Designing a minibinder for a Chryseolinea HPt domain-containing protein

A phenylalanine stands on one helix of this target, an HPt domain-containing protein from Chryseolinea. It is the only aromatic residue in a site otherwise made of aliphatic, polar and charged side chains. A 77-residue minibinder lays two helices across that surface.

The target sequence is MKTKSNEVVSTITETAPDGSPLFIVLDEKRFLSFTGSNDGVMRATASAFIKHMPTMTQDLADAAWTDDRERVRAQLHKIKSAMGLFASPVFVKTMTVLESNIGALTRMEMVQSTSRIADTISLLREEVRYFLENLKSFVAK

The starting binder is DDPFEVAIEFLKEEIRSLIEELRKLVEKLENSSGEEARELIKEINKALRQIEKLRRVRRQVKRKEEEERRRRRRRRR

This is the structural model for those sequences.
Amino acid sequence: MKTKSNEVVSTITETAPDGSPLFIVLDEKRFLSFTGSNDGVMRATASAFIKHMPTMTQDLADAAWTDDRERVRAQLHKIKSAMGLFASPVFVKTMTVLESNIGALTRMEMVQSTSRIADTISLLREEVRYFLENLKSFVAK
Amino acid sequence: DDPFEVAIEFLKEEIRSLIEELRKLVEKLENSSGEEARELIKEINKALRQIEKLRRVRRQVKRKEEEERRRRRRRRR
């Protein structure tokens, strides 16, 4: 009898060969499509995202803490635009609905929501870094 | 089956379920306003928090799996 086949293993595992975590927020196929799988474009856009998102999420947190509703909305819009190259549609849509409803929230609700977004962006940033460090695994084979 | 692998797969399924729940909440919110919208945002925030928590737990399980594999090292039993 044959040992377990690669077909069965591939059906069970959607993780990278070394057991790395599944992408939760990152939509790697969409990112590959947008960049045409061009190595230079992928590296440049991913590196810029990794570099700049901590400042953008901190600016969001600062705006929320000071109850600056117009600035919160502007920062959410910027973050949504930045993550649109990387994130699966459900997370981009989450940003859209939060942006549209920020004015209806209490200050504490707004602070909580923006904190959850910062956590989501932090996760996405980790996923983008992992993807970038392991491009060969996702592009070639 | 390997108990680490079972736990990791279970956590993966739970995270996938939360993402589907998130999708449904977002769709509902698109047509909501006022108090209903605020309640949906609370649920969205809860789902996002749970996704992050489970992702952290899954990472910890994977780390423990690697430690156990090193300890078991076939050459030193």

Binder helix 1 runs past the target's Ile24, Val90, Phe91 and Val97, while helix 2 crosses a more polar strip that includes Glu109, Ser113, Arg116 and Glu126. All structures here are predictions, and every binding outcome is computed from them rather than measured. Each design makes substitutions in the current lead, the best binder so far, and is compared with it.

1. Is Ile15Trp + Arg38Asn something I'd regret ordering? Probably, since predicted binding gets worse. On helix 1, the tryptophan keeps the contact with the target's Ile24 and adds Pro21. On helix 2, Arg38 lies against the target's Ala104 and forms a salt bridge with Glu109, whereas the short, neutral asparagine only grazes that area. The binder also shifts, bringing its Lys12 against the target's Ser20. The lost charge pair is a plausible cause, but either substitution could be responsible.

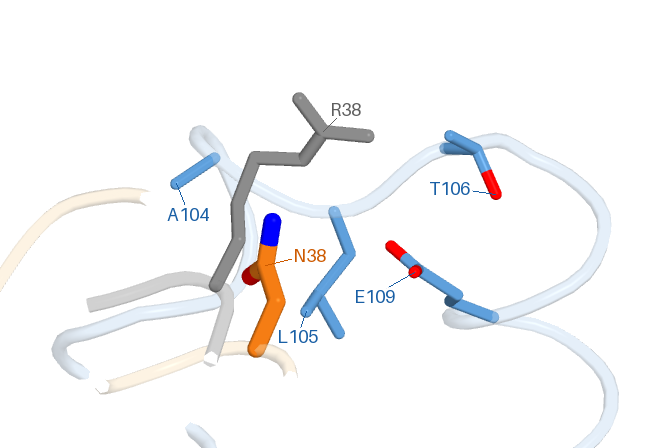
Arg38Asn near the target's Ala104, Leu105 and Glu109, with the old side chain gray, the new one orange and target residues blue. Dashes in these pictures mark polar contacts in a single prediction; a bond that most other predictions lack is treated as absent in the text.

2. Does Glu9Ala + Ile19Val weaken or strengthen the association with the target? It strengthens it in the prediction, and this design becomes the current lead. Binder position 9 has no lasting contact with the target as either residue. At position 19, valine is one carbon smaller than isoleucine and still rests against the target's Phe91. These contacts don't explain the gain or show which substitution provides it.

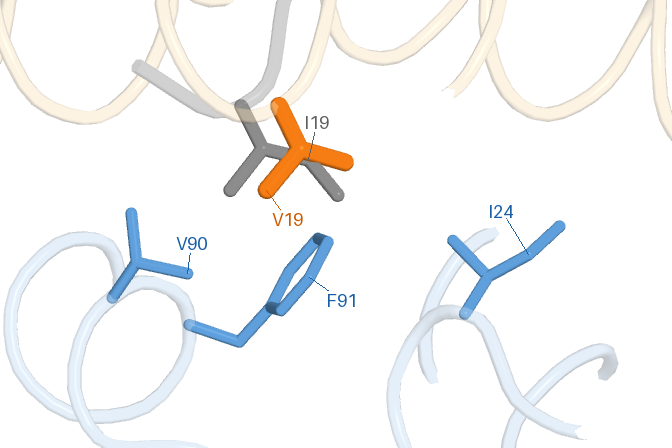
Ile19Val beside the target's Ile24, Val90 and Phe91.

3. Is Leu22Ser deleterious to binding? Yes, it is predicted to be severely so. Leu22, on binder helix 1, covers the target's Val90 and Phe91, and with serine there the binder finds no reliable placement. A small hydroxyl-bearing side chain probably leaves too much of this oily patch uncovered.

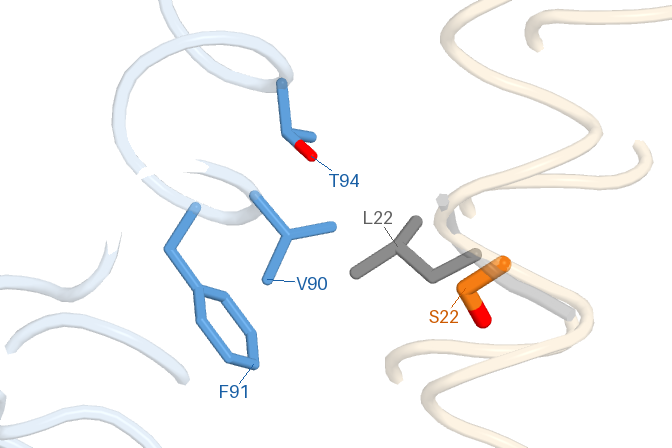
Leu22Ser laid onto the earlier pose, with the target's Val90, Phe91 and Thr94.

4. What's the binding verdict on Asn45Ser? Very unfavorable, with much weaker binding expected. From binder helix 2, Asn45 hydrogen-bonds to the target's Ser113 and sits against Arg116. The serine variant yields no trustworthy complex. Serine can form hydrogen bonds too, but it is shorter and may be unable to span the gap.

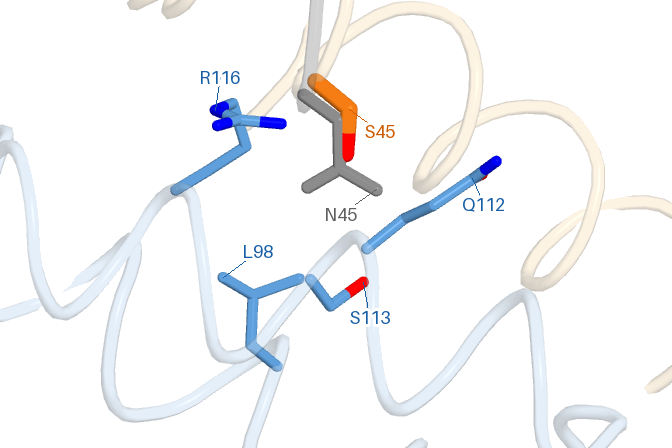
Asn45Ser laid onto the earlier pose, near the target's Leu98, Ser113 and Arg116.

5. Would I regret ordering Val19Tyr? Very likely, as modelled binding is far worse. The binder's Val19 fits against the target's Phe91, but with tyrosine the model cannot dock the binder convincingly. Although two aromatic rings can pair well, this spot probably lacks room for a second one.

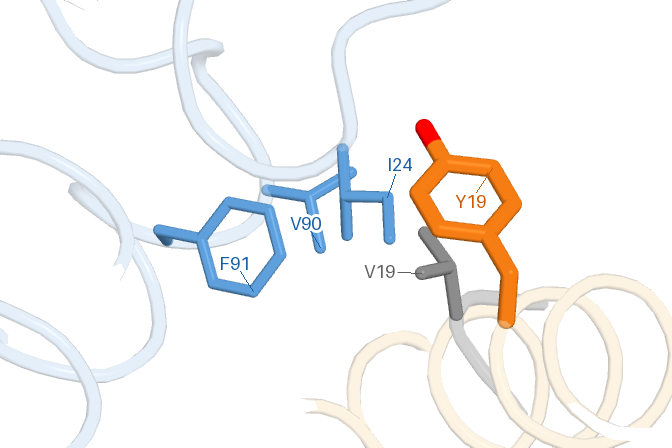
Val19Tyr with the target's Ile24, Val90 and Phe91.

6. Does Arg38Tyr loosen or tighten the binder's hold? It is predicted to loosen it greatly. Tyrosine cannot reproduce the salt bridge from binder position 38 to the target's Glu109, and the variant's position on the target becomes uncertain. Together with the asparagine in design 1, this suggests that the position needs arginine's positive charge and reach.

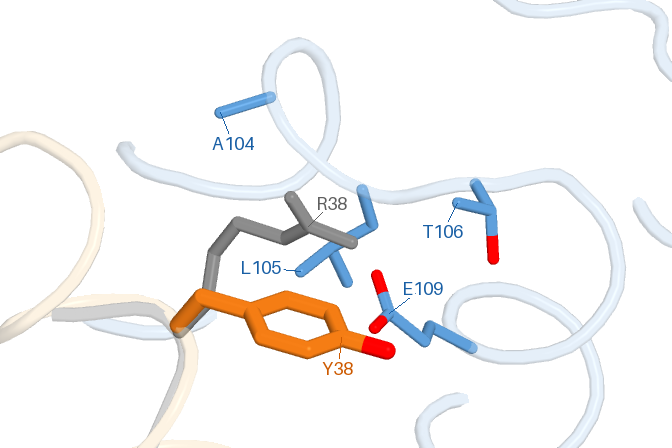
Arg38Tyr laid onto the earlier pose, near the target's Ala104, Leu105 and Glu109.

7. Is Val19Met + Lys42Arg harmful to binding? Yes, the prediction is that it is. Methionine keeps valine's contact with the target's Phe91 and extends to Ile24. On binder helix 2, Lys42 only brushes the target's Glu109, while arginine forms a salt bridge with it. Both look like gains, so the contacts don't account for the decline, and neither substitution can be singled out.

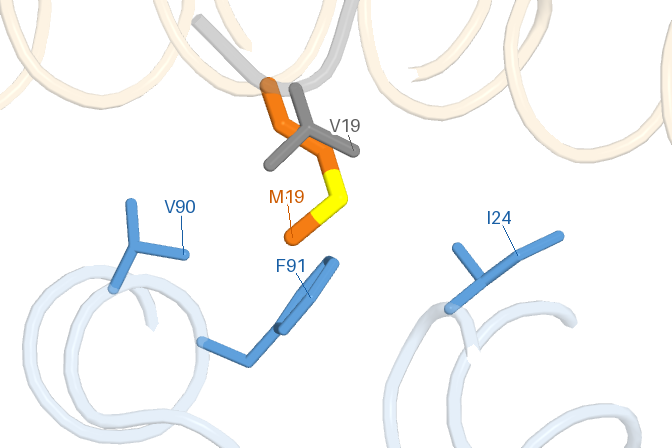
Val19Met among the target's Ile24, Val90 and Phe91.

8. What's the verdict on Leu48Val? Strongly unfavorable, because computed binding is much weaker. Leu48 reaches from binder helix 2 to the target's Phe91 and Arg116, and the valine variant has no dependable docking position. Valine is shorter and less suited to helices, so it may leave a gap beside the ring or unsettle the helix.

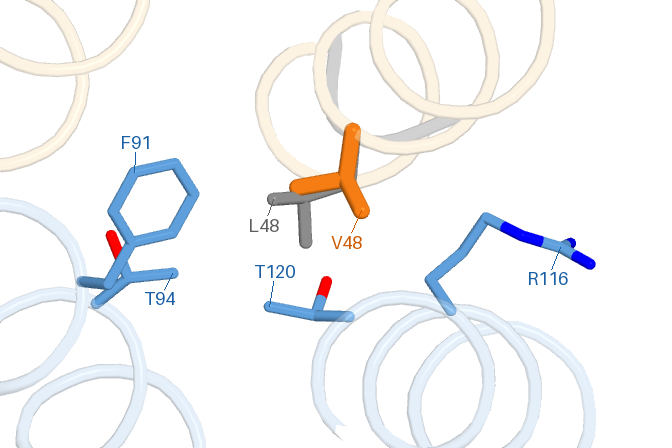
Leu48Val laid onto the earlier pose, with the target's Phe91, Thr94, Arg116 and Thr120.

9. Is Lys12Ala + Glu52Arg an order I'd regret? Probably, for predicted binding falls sharply. In the current lead, Lys12 on helix 1 just skims the target's Ser20, and Glu52 on helix 2 just skims Asp119. An arginine facing an aspartate sounds attractive, yet no credible complex emerges. Such faint contacts don't explain so large a loss, and either substitution may be to blame.

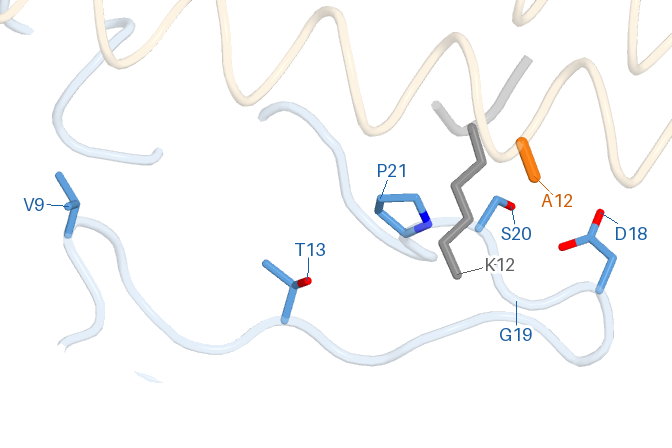
Lys12Ala near the target's Asp18, Ser20 and Pro21.

10. Does Val19Ala weaken or strengthen the association? It weakens it greatly in the model, which no longer places the binder with any certainty. Alanine's lone methyl group probably falls short of the target's Phe91, which valine reaches. With tyrosine also faring badly, binder position 19 appears to need a medium-sized, compact hydrophobic side chain.

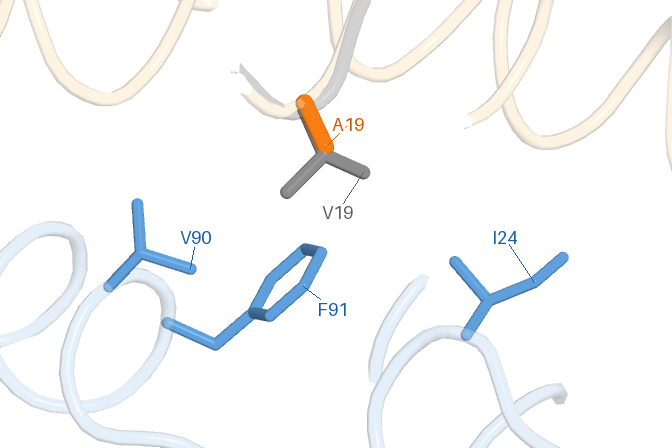
Val19Ala laid onto the earlier pose, beside the target's Ile24, Val90 and Phe91.

11. Is Arg16Phe deleterious to binding? Yes, heavily so by prediction, and the variant settles into no reliable pose. Arg16, on binder helix 1, has no consistent target partner in the current lead, so its contacts offer no explanation. The swap removes a positive charge and adds an oily ring, and either might matter.

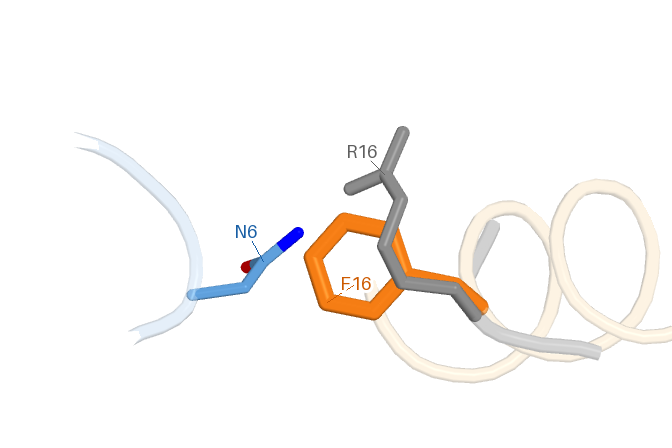
Arg16Phe laid onto the earlier pose, with the target's Asn6.

12. What's the binding verdict on Arg49Gly? Favorable, with stronger binding predicted, and this design is the new lead. Position 49, on binder helix 2, makes only glancing contact with the target's Arg116 before and after. Glycine usually destabilizes a helix, but here removing a positive charge near another arginine may relieve enough repulsion to outweigh that cost.

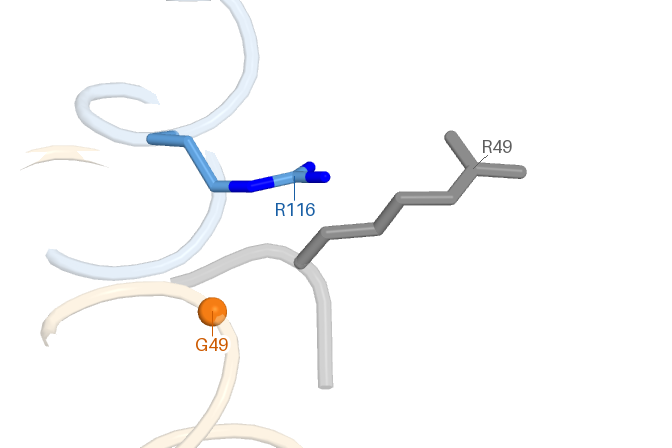
Arg49Gly next to the target's Arg116.

13. Would I regret ordering Ala37Ile? Not really, as expected binding is about the same. Ala37, on binder helix 2, hardly reaches the target's Asn101, while isoleucine lies properly against it. Hydrophobic bulk against a polar amide seems to earn little, and the current lead keeps alanine.

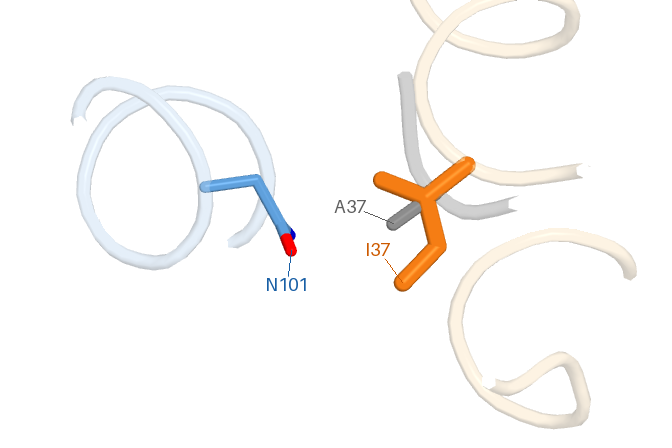
Ala37Ile next to the target's Asn101.

14. Does Leu22Trp weaken or strengthen the association? It does neither to any clear degree in the prediction. Like leucine, tryptophan covers the target's Val90 and Phe91, and it adds a hydrogen bond to Thr94. The binder moves, however, and its Asn45 gains a backbone hydrogen bond with the target's Arg116. Meanwhile binder Val19 and Leu48 lose touch with target Phe91, as does binder Val26 with target Val97. The gains and losses appear to cancel, and leucine stays.

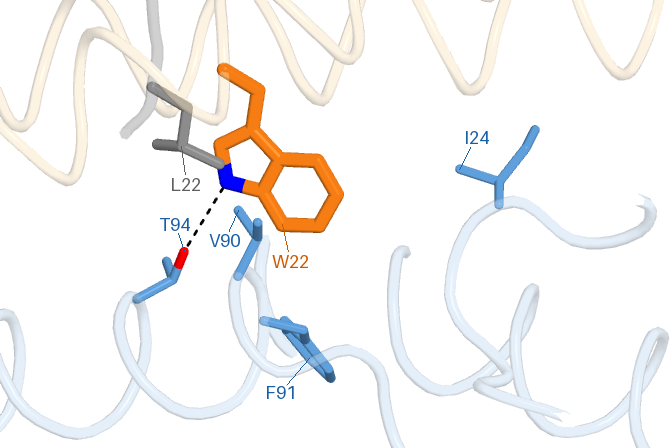
Leu22Trp with the target's Val90, Phe91 and Thr94.

15. Is Arg55Tyr deleterious to binding? No, it is predicted to be advantageous, and the design takes over as the current lead. Arg55, on binder helix 2, lies against the target's Ile24 and Leu123 and forms a salt bridge with Glu126. Tyrosine keeps the hydrophobic contacts and both leans on and hydrogen-bonds to Glu126. A ring tipped with a hydroxyl probably suits this mixed surface better, even though the binder's Glu52 now sits close to the like-charged target Asp119.

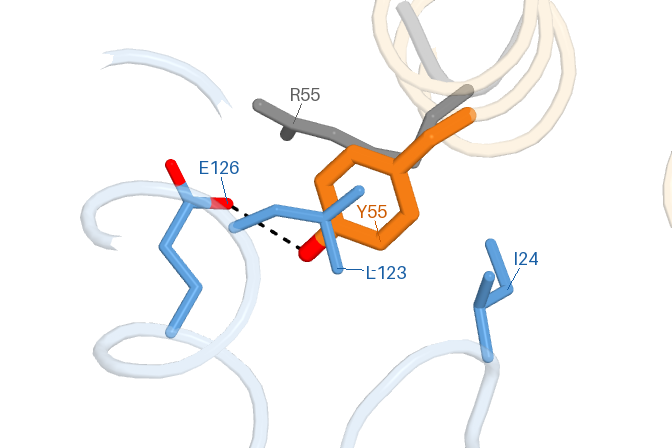
Arg55Tyr against the target's Ile24, Leu123 and Glu126.

16. What's the verdict on Glu20Asp + Ile41Thr + Arg59Gln? Favorable, with stronger computed binding, so all three are carried forward. Binder position 20 stays clear of the target. On helix 2, Ile41 touches the target's Leu98, Asn101 and Leu105, of which threonine keeps only Leu105, and Gln59 gives up arginine's salt bridge with Glu126. Elsewhere, binder Leu29 and Lys42 settle against target Asn101 and Glu109 respectively, while binder Arg58 loses a hydrogen bond to the backbone of the target's Leu22. The helices may seat better, but the contacts give no clear reason, and no single substitution can take the credit.

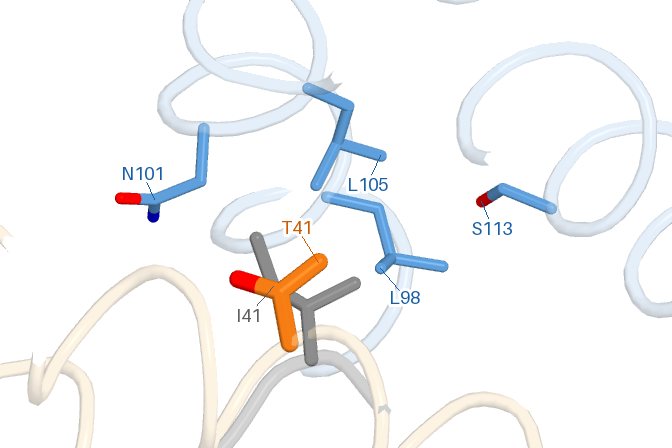
Ile41Thr near the target's Leu98, Asn101 and Leu105.

17. Is Tyr55Lys something I'd regret ordering? Probably, since modelled binding gets worse, and tyrosine stays. Lysine still meets the target's Ile24 and Leu123, but despite its opposite charge it loses tyrosine's hold on Glu126. The binder's Arg56 also loses its hydrogen bond to the target's Ser122. As tyrosine outperforms both arginine and lysine here, its ring and hydroxyl appear more useful than a positive charge.

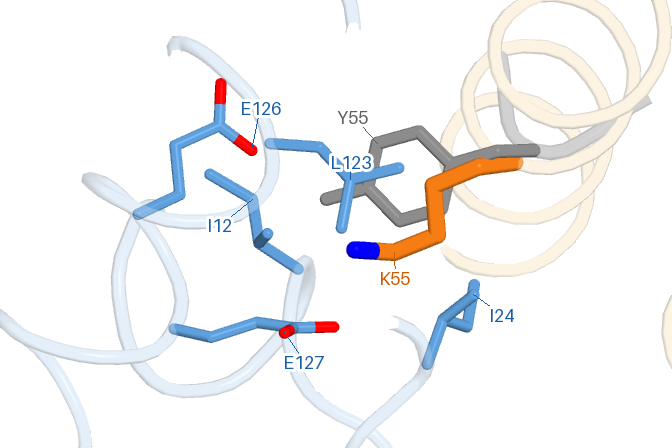
Tyr55Lys, with the old binder laid onto the new pose, near the target's Ile24, Leu123 and Glu126.

The best binder overall is design 16, which carries Glu9Ala + Ile19Val + Glu20Asp + Ile41Thr + Arg49Gly + Arg55Tyr + Arg59Gln. It is predicted to bind far better than the start, and its interface is modelled with confidence.

Its sequence is DDPFEVAIAFLKEEIRSLVDELRKLVEKLENSSGEEARELTKEINKALGQIEKLYRVRQQVKRKEEEERRRRRRRRR

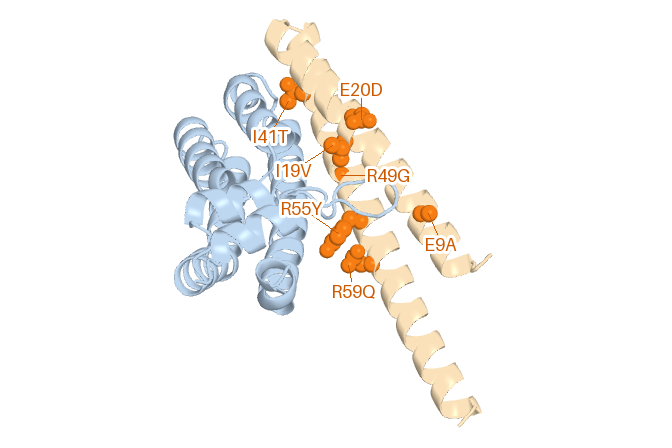
The final complex, with the target pale blue, the binder pale orange and side chains that differ from the start as orange spheres.

The predictions favor a well-fitted hydrophobic cluster around the target's Phe91, built from valine at binder position 19 and leucines at 22 and 48. Tryptophan is tolerated at 22 without clear benefit. Around this core, they favor Asn45 for its hydrogen bond to target Ser113, Arg38 for its salt bridge to target Glu109, and Tyr55 for the target's Ile24, Leu123 and Glu126. The binder's Arg16, which pairs with target Asp18 in the final model, also looks worth keeping, while glycine is preferred to arginine at position 49, near target Arg116.

The same predictions argue against shrinking the binder's Val19, Leu22, Asn45 or Leu48, putting tyrosine at 19 or 38, or using phenylalanine at 16 or lysine at 55. Extra contacts alone do not ensure better predicted binding, and this target seems to reward side chains whose size and chemistry match the patch they face.